# Side-chain changes in a minibinder against bacterial gluconokinase

The target is a bacterial gluconokinase, an enzyme that uses ATP to phosphorylate gluconate. The site spans several helices and loops, where charged and polar groups lie beside aromatic and aliphatic side chains.

Target sequence: MPTQRGPIVVCGVSGCGKSTVGAALAAHLGVPFVDADDLHPAANIAKMAAGQPLTDSDRLPWLDAVGRWLADHADGVCACSALRHGYRDQLCRRAPGVRFVMLAVDPGVVKARVRARHGHFMPATLVDSQFAALEPHGPDEPGITVDATLPLDGVVDEIVDRVLR

Starting design, a minibinder of 82 residues: SEARRREHDRIAREARPAIAAIDEAMEELGPSDPDVVEALYDAQSIFAFDVQEYRARYGDVSPELLELARAFVRRLLRARSS

Predicted starting complex, target first:
Amino acid sequence: MPTQRGPIVVCGVSGCGKSTVGAALAAHLGVPFVDADDLHPAANIAKMAAGQPLTDSDRLPWLDAVGRWLADHADGVCACSALRHGYRDQLCRRAPGVRFVMLAVDPGVVKARVRARHGHFMPATLVDSQFAALEPHGPDEPGITVDATLPLDGVVDEIVDRVLR
Amino acid sequence: SEARRREHDRIAREARPAIAAIDEAMEELGPSDPDVVEALYDAQSIFAFDVQEYRARYGDVSPELLELARAFVRRLLRARSS
Repeated sequence: MPTQRGPIVVCGVSGCGKSTVGAALAAHLGVPFVDADDLHPAANIAKMAAGQPLTDSDRLPWLDAVGRWLADHADGVCACSALRHGYRDQLCRRAPGVRFVMLAVDPGVVKARVRARHGHFMPATLVDSQFAALEPHGPDEPGITVDATLPLDGVVDEIVDRVLR
Repeated sequence: SEARRREHDRIAREARPAIAAIDEAMEELGPSDPDVVEALYDAQSIFAFDVQEYRARYGDVSPELLELARAFVRRLLRARSS
């Protein structure tokens, strides 16, 4: 019987490559993948905008949706920013065995990647707000930090070597 | 309390520039641009978590934080309906 490894969360700031790395890792492992951005159905957002759910907006469905997905997919891979240490702790409580892969990239690299897609239009404040919120992966959290400037194959190999064996 | 006020002010000071950056990006790139949408979801998740922790610690949420929550919801609706 194969040993259950627990789910993996690929995390980091917007534009660091979370979904690309997560999808590639999941394909390599033959396991389910989800991008947390896809767990926010329009119906839930519209319901919150229509009135009374706004008084409970601090319990937004997407905070719960990621935890639910991880609990339901013991070997899955989820791309989720998970920038706050406390949020990562909440995921650990919901899905014991979860491990985080924090993609490390400096702001200049992120800005260059986004600028390449948009020509010369890149609001610097968009990137800066993400890095201001980032609480780096700590040694007391399950998982690792990986250099996201490596080629995709190298990032996936690093994750496999350091998290899975 | 001073701790409550400091935490409230920190949440608001982080959320307001994030919303302003999202608005600037939506103006320049469109509300459905993939990079804008990713940044919006990420900023909203930070805010939502911070407010959840605040409410757990202090029991309620101020009108200012509720207004900011509504601001995020309005942007989420624009991003998904465009």

The binder has three helices. Helix 1 lies against target P123, T125 and L126. Helix 2 makes most of the contacts, meeting polar target residues such as S14 and K18 as well as W62, L63 and Y87. Helix 3 covers the target stretch from A42 to A49. All structures here are computed, and every change in binding is a prediction rather than a measurement.

Each candidate is built from the best design so far and compared with it. Its mutations are carried forward only where stated.

## Polar contacts and small side chains across the three helices

The first candidate carries Q52Y, replacing a helix 2 glutamine that hydrogen-bonds to target Q90. It underperforms the starting design in silico. The model cannot place this binder reliably, so the tyrosine's contacts are unknown. Loss of the hydrogen bond or a poor fit of the rigid ring could be responsible.

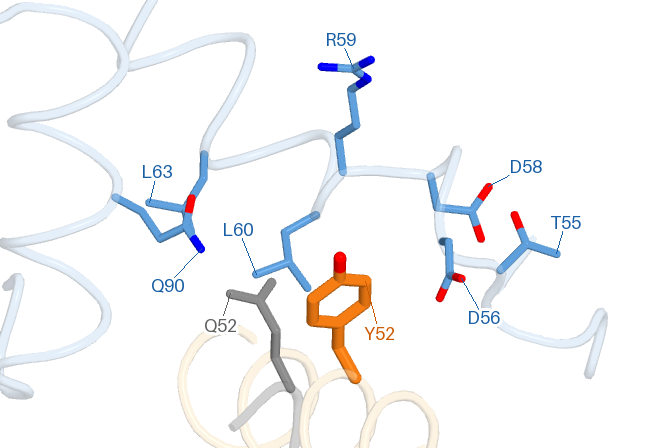
Binder mutation Q52Y near target L60, L63 and Q90, with the old side chain in gray, the new one in orange and target residues in blue. These views use one predicted model apiece and draw its polar contacts as dashes; the text follows the consensus of the predictions, so the two can differ.

A18L in helix 1 and A69M in helix 3 enlarge two alanines that only graze target S129 and S57, respectively. The pair is predicted to be very harmful. No dependable binding arrangement emerges, and this candidate cannot show whether the leucine, the methionine or their combination is the cause.

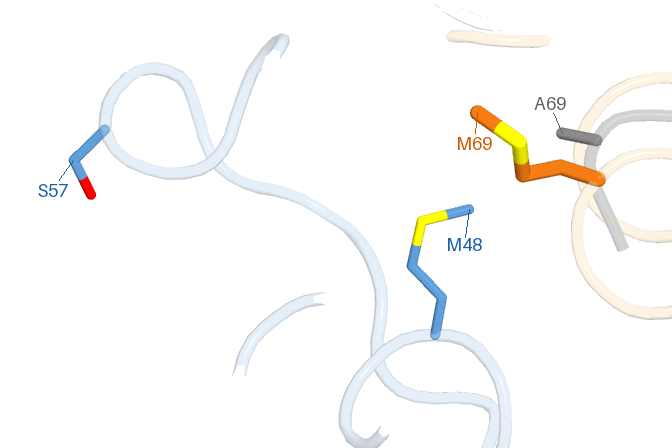
Binder mutation A69M beside target M48 and S57.

The next candidate combines D42E with L77R. Binder D42, in helix 2, hydrogen-bonds to target S14 and S81 and forms a salt bridge with K18, close to the like charge of D37. Binder L77, in helix 3, rests on target I45 and A46. The result is far inferior by the score, and the binder's placement is uncertain. A charge on a hydrophobic patch is a plausible cost, as is a longer acid in a close polar network.

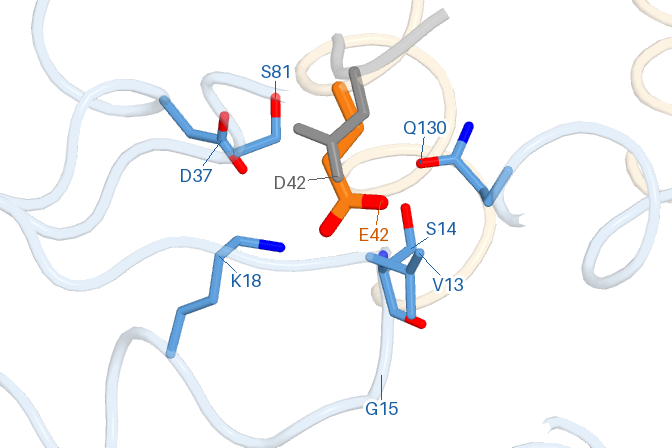
Binder mutation D42E, overlaid on the earlier design's pose, with target S14, K18, D37 and S81.

A69F puts an aromatic ring at the helix 3 position where alanine just reaches target S57. This candidate outperforms the starting design in silico and becomes the best design so far. F69 lies against target M48 and W62, probably burying hydrophobic surface that a methyl group cannot cover. The earlier methionine came with a second mutation, so the two side chains cannot be compared directly.

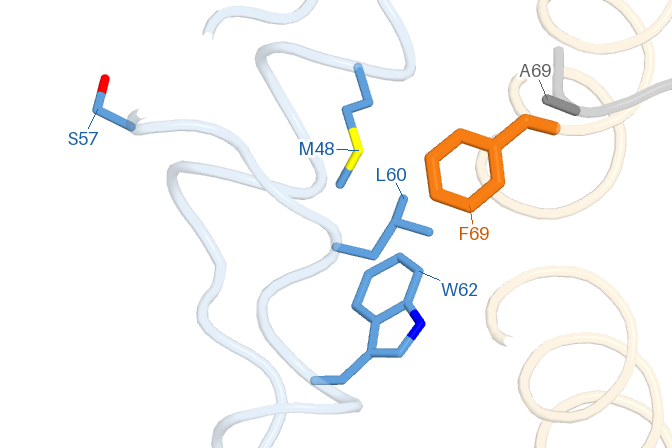
Binder mutation A69F with target M48, S57, L60 and W62.

## Along the face of helix 2

I46T places a smaller, polar residue where the binder's isoleucine touches target L83 and A133. The mutation is predicted to be harmless but offers no gain, and it is not kept. T46 meets target R84 instead, while small contacts elsewhere come and go. The isoleucine's hydrophobic packing seems to contribute little.

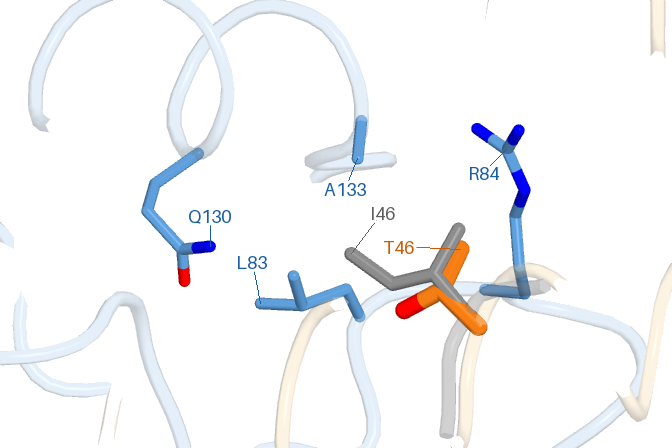
Binder mutation I46T among target L83, R84, Q130 and A133.

Y41W enlarges a binder ring that sits against target D37 and H40, while F69G removes the ring that meets target M48 and W62. Together they underperform by a wide margin in silico, leaving no trustworthy model of the complex. Glycine gives up the phenylalanine's packing and tends to destabilize helices, which may explain the result, although the bulk of tryptophan could also contribute.

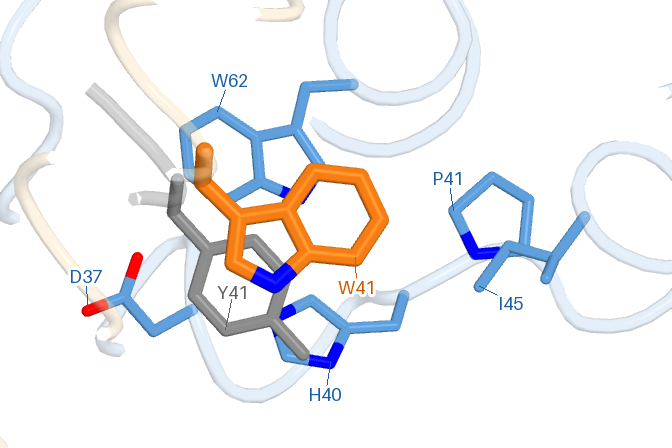
Binder mutation Y41W near target D37, H40, I45 and W62.

D42E now appears alone, adding a methylene to the binder acid that engages target S14, S81 and K18. It is inferior by the score. E42 retains the K18 salt bridge and a hydrogen bond to the S14 backbone, and it reaches Q130, but the bonds to both serine side chains disappear. Binder E38 also loses its bond to the backbone of target G15. Since the charge is unchanged, the shorter reach of aspartate appears to matter.

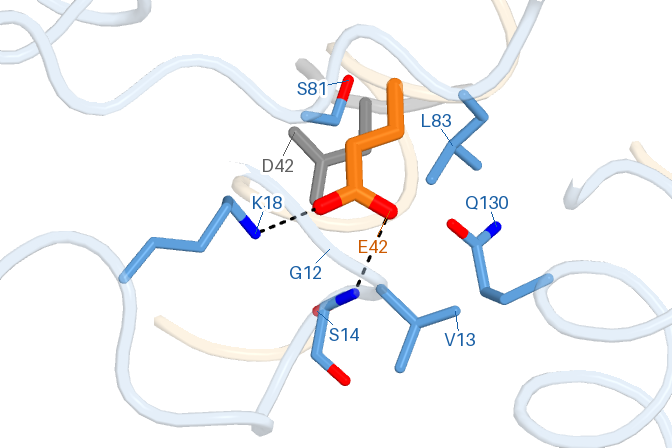
Binder mutation D42E with target S14, K18, S81 and Q130.

R55H replaces a binder arginine that, in the best design so far, forms a salt bridge with target D56. The two designs are about level by the score, and arginine stays. H55 hydrogen-bonds to the same aspartate, suggesting that a polar contact can stand in for the charge pair at this target loop.

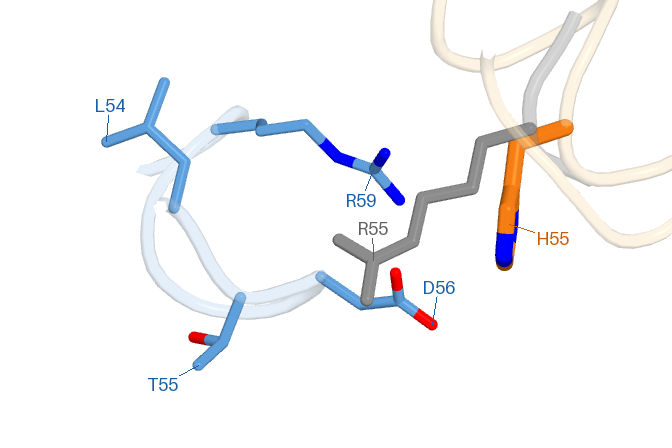
Binder mutation R55H beside target L54, T55, D56 and R59.

Y41F removes the hydroxyl from the binder ring facing target D37 and H40, and I46A trims the side chain touching target L83 and A133. The combination is predicted to be helpful, and both mutations join A69F in the best design so far. F41 keeps the tyrosine's partners and adds target A36, whereas A46 only brushes its neighbors. Binder A39 and R80 gain backbone-mediated hydrogen bonds with target Q130 and D37, respectively, though binder D33 loses its bond to target H118. Less bulk may let helix 2 settle more closely, but neither mutation can be credited alone.

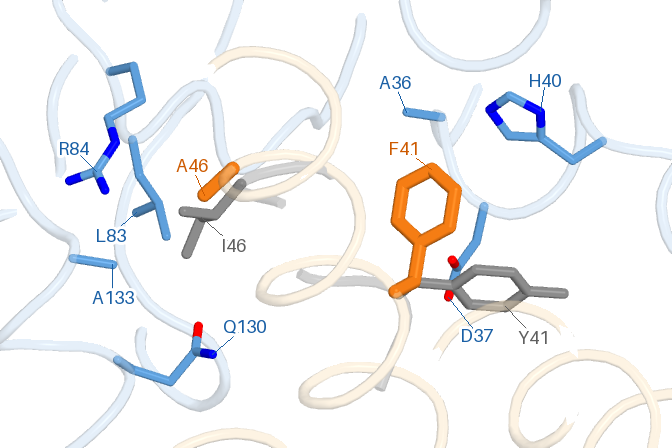
Binder mutations Y41F and I46A with target A36, D37, H40, L83, R84 and A133.

## The target surfaces around W62 and L126

Q44F exchanges a polar helix 2 side chain lying on target W62 for an aromatic one. The candidate is superior by the score and becomes the best design so far. F44 contacts both M48 and W62 of the target. Binder F41 now reaches W62 as well, while F69 gives up that contact. A nonpolar ring probably suits this methionine and tryptophan surface better than an amide, which is costly to remove from water.

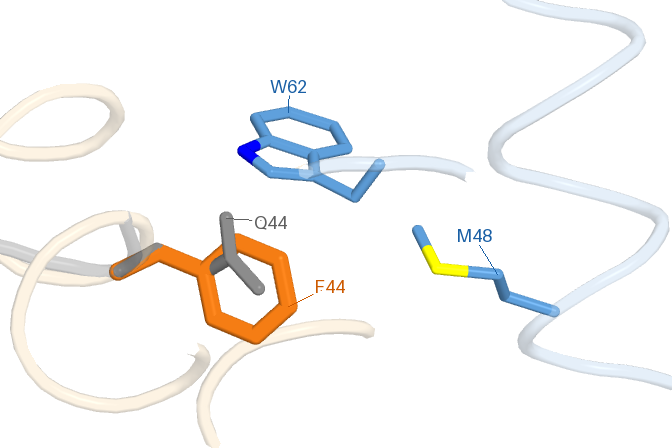
Binder mutation Q44F next to target M48 and W62.

A18L, this time alone, extends the helix 1 alanine that skims target S129. It makes no appreciable difference in silico and is not carried forward. L18 sits against S129 and binder I22 reaches target L126, but contacts with target P123 and Q130 are lost, perhaps offsetting the gains. This tolerance points toward A69M, or the pairing, in the earlier double mutant, although the surrounding design has since changed.

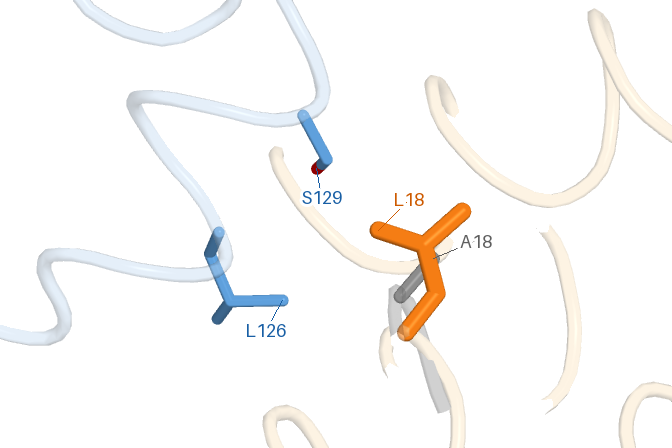
Binder mutation A18L near target L126 and S129.

A39Y and F49L alter two parts of helix 2. Binder A39 touches target L126 and hydrogen-bonds through its backbone to Q130, while binder F49 lies against target L63, R84, G86 and Y87. The pair is predicted to be strongly harmful. Y39 spreads over target S14, L126, V127 and Q130 without the backbone bond, and L49 trades L63 for L60. The salt bridge between binder D42 and target K18 is lost. The tyrosine may crowd that polar network, though removing the F49 ring could also be costly.

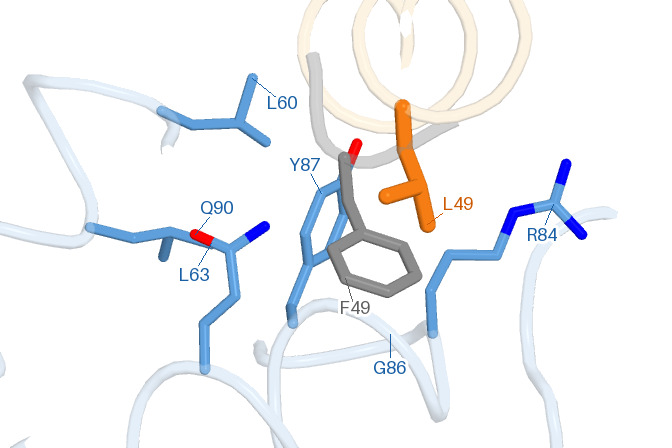
Binder mutation F49L among target L60, L63, R84, G86 and Y87.

F44Y adds a hydroxyl to the binder ring resting on target M48 and W62. By the score, this candidate is far inferior. Y44 keeps W62 but loses M48, and hydrogen bonds from binder S45, Q52 and R55 to target W62, L60 and T55, respectively, disappear. Binder R55 gains a salt bridge with target D56 but also approaches the positive R59. The hydroxyl may lack room or a partner here, shifting the helix.

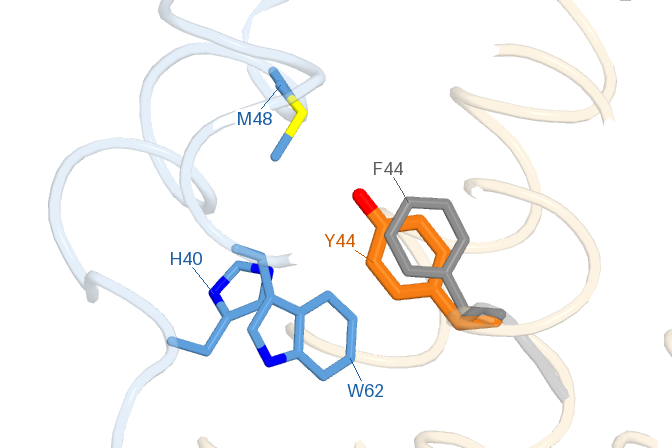
Binder mutation F44Y with target H40, M48 and W62.

## The ends and middle of helix 2, and the tip of helix 3

D35T replaces a binder acid that forms a salt bridge with target R117 and a hydrogen bond with H118. It comes with F41M, at the ring touching target D37, H40 and W62. The pair is predicted to be harmless, without benefit, and neither is kept. T35 hydrogen-bonds to both R117 and H118 and touches V114, while M41 retains the ring's partners. Each replacement appears able to do much the same job as its predecessor.

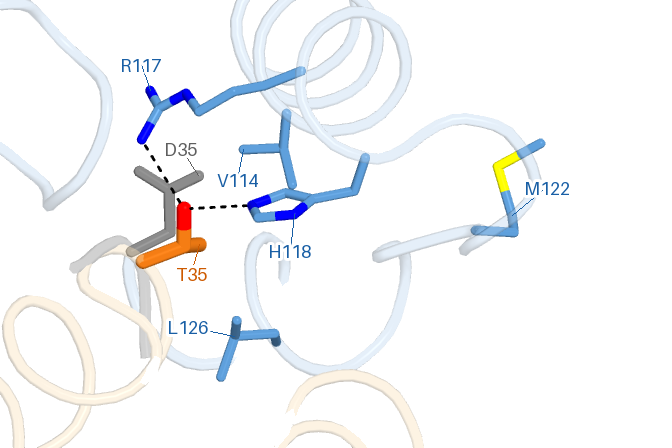
Binder mutation D35T beside target V114, R117 and H118.

Another candidate pairs Q52F with R80E. Binder Q52 hydrogen-bonds to target Q90 and the L60 backbone and lies against L60 and L63. Binder R80, near the end of helix 3, bonds to the backbone of target D37 and H40 and touches A42 and I45. The candidate underperforms severely in silico, and its position on the target is unresolved. Neither new side chain can donate hydrogen bonds to backbone carbonyls, so either could account for the decline.

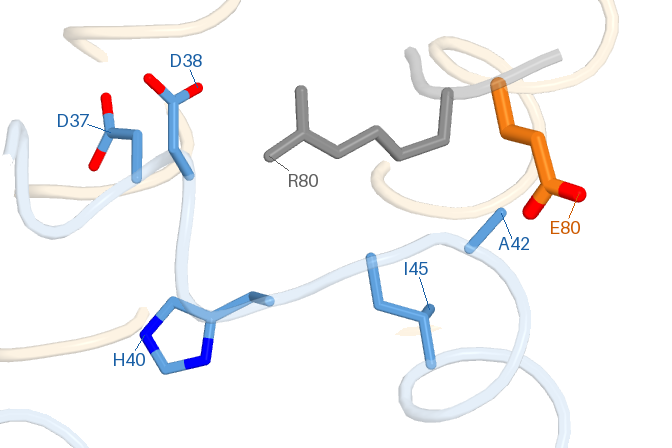
Binder mutation R80E, overlaid on the earlier design's pose, with target D37, D38, H40, A42 and I45.

A48D introduces a carboxylate where a helix 2 alanine meets target L63. The mutation is predicted to be very harmful. No reliable complex is available to inspect, but the likely penalty is the burial of an unpaired charge against a leucine.

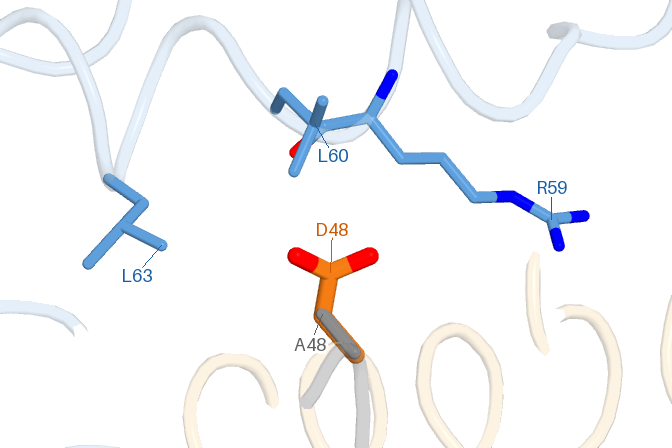
Binder mutation A48D near target R59, L60 and L63.

S45Y puts a large ring in place of the helix 2 serine that hydrogen-bonds to target W62. The candidate roughly matches the best design so far in silico, so serine remains. Y45 contacts target A36, H40, W62, L63, V66, C80 and Y87 and hydrogen-bonds to H40. However, the W62 hydrogen bond is gone, as is the one between binder D42 and target S81. These losses may cancel the added packing.

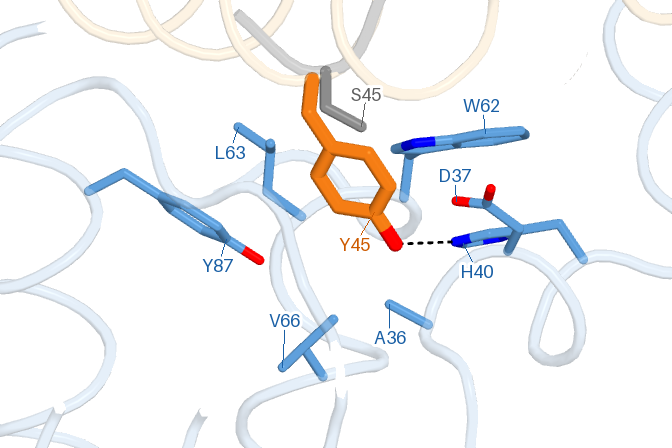
Binder mutation S45Y among target A36, H40, W62, L63, V66 and Y87.

A39V and A48W enlarge two helix 2 alanines, the first in contact with target L126 and Q130 and the second with target L63. The combination is greatly inferior by the score. V39 still touches L126 and Q130 but lacks the backbone hydrogen bond, and W48 meets L54 and L60 instead of L63. As in the candidate containing A39Y, binder D42 loses its salt bridge with target K18, and binder E38 its bond to target G15. The shared pattern suggests that bulk at position 39 disturbs this network, although no candidate isolates it.

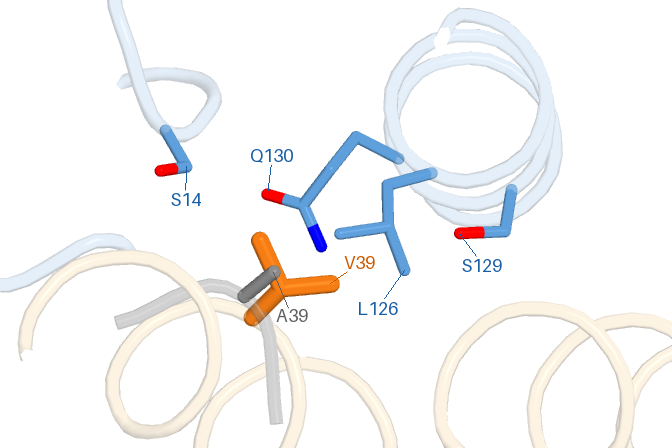
Binder mutation A39V with target S14, L126, S129 and Q130.

## The interface as a whole

The best design overall carries Y41F, Q44F, I46A and A69F. It far outperforms the starting design in silico, and its interface is predicted with confidence.

Final sequence: SEARRREHDRIAREARPAIAAIDEAMEELGPSDPDVVEALFDAFSAFAFDVQEYRARYGDVSPELLELFRAFVRRLLRARSS

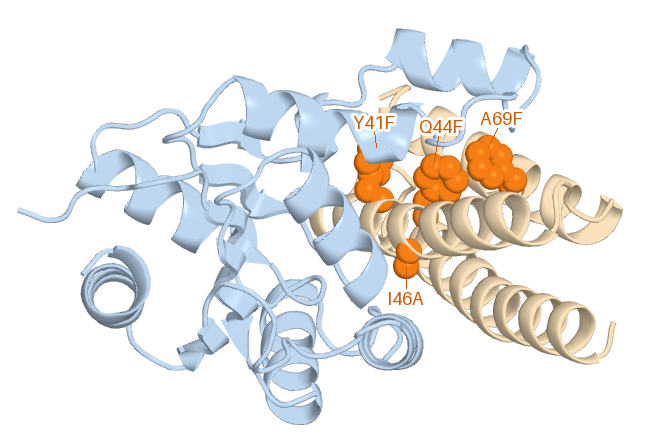
The final complex, with the target in pale blue, the binder in pale orange and side chains that differ from the start as orange spheres.

The predictions favor a binder that covers the target's hydrophobic surface around M48 and W62. Phenylalanine at binder positions 44 and 69 has the clearest support, with F44 finally resting on target M48 and W62, and F69 on M48, P53, L54 and L60. Phenylalanine at binder position 41 is favored together with alanine at 46, and methionine at 41 is tolerated alongside D35T.

The polar contacts appear to need precise geometry. Aspartate is preferred to glutamate at binder position 42, facing target S14, K18 and S81. The predictions also favor keeping the binder's hydrogen-bond donors Q52 and R80, a small residue at 39, alanine at 48, and the hydrophobic F49 and L77, though the evidence for 39, 49, 77 and 80 comes only from paired mutations. Binder positions 18, 35, 45 and 55 accept the alternatives tried without gain.

The changes to avoid are a negative charge at binder position 48, tyrosine at 44, aromatic rings at 52 and, probably, bulk at 39. Extra packing brings no predicted advantage in the candidates where it comes at the expense of the polar network around binder D42.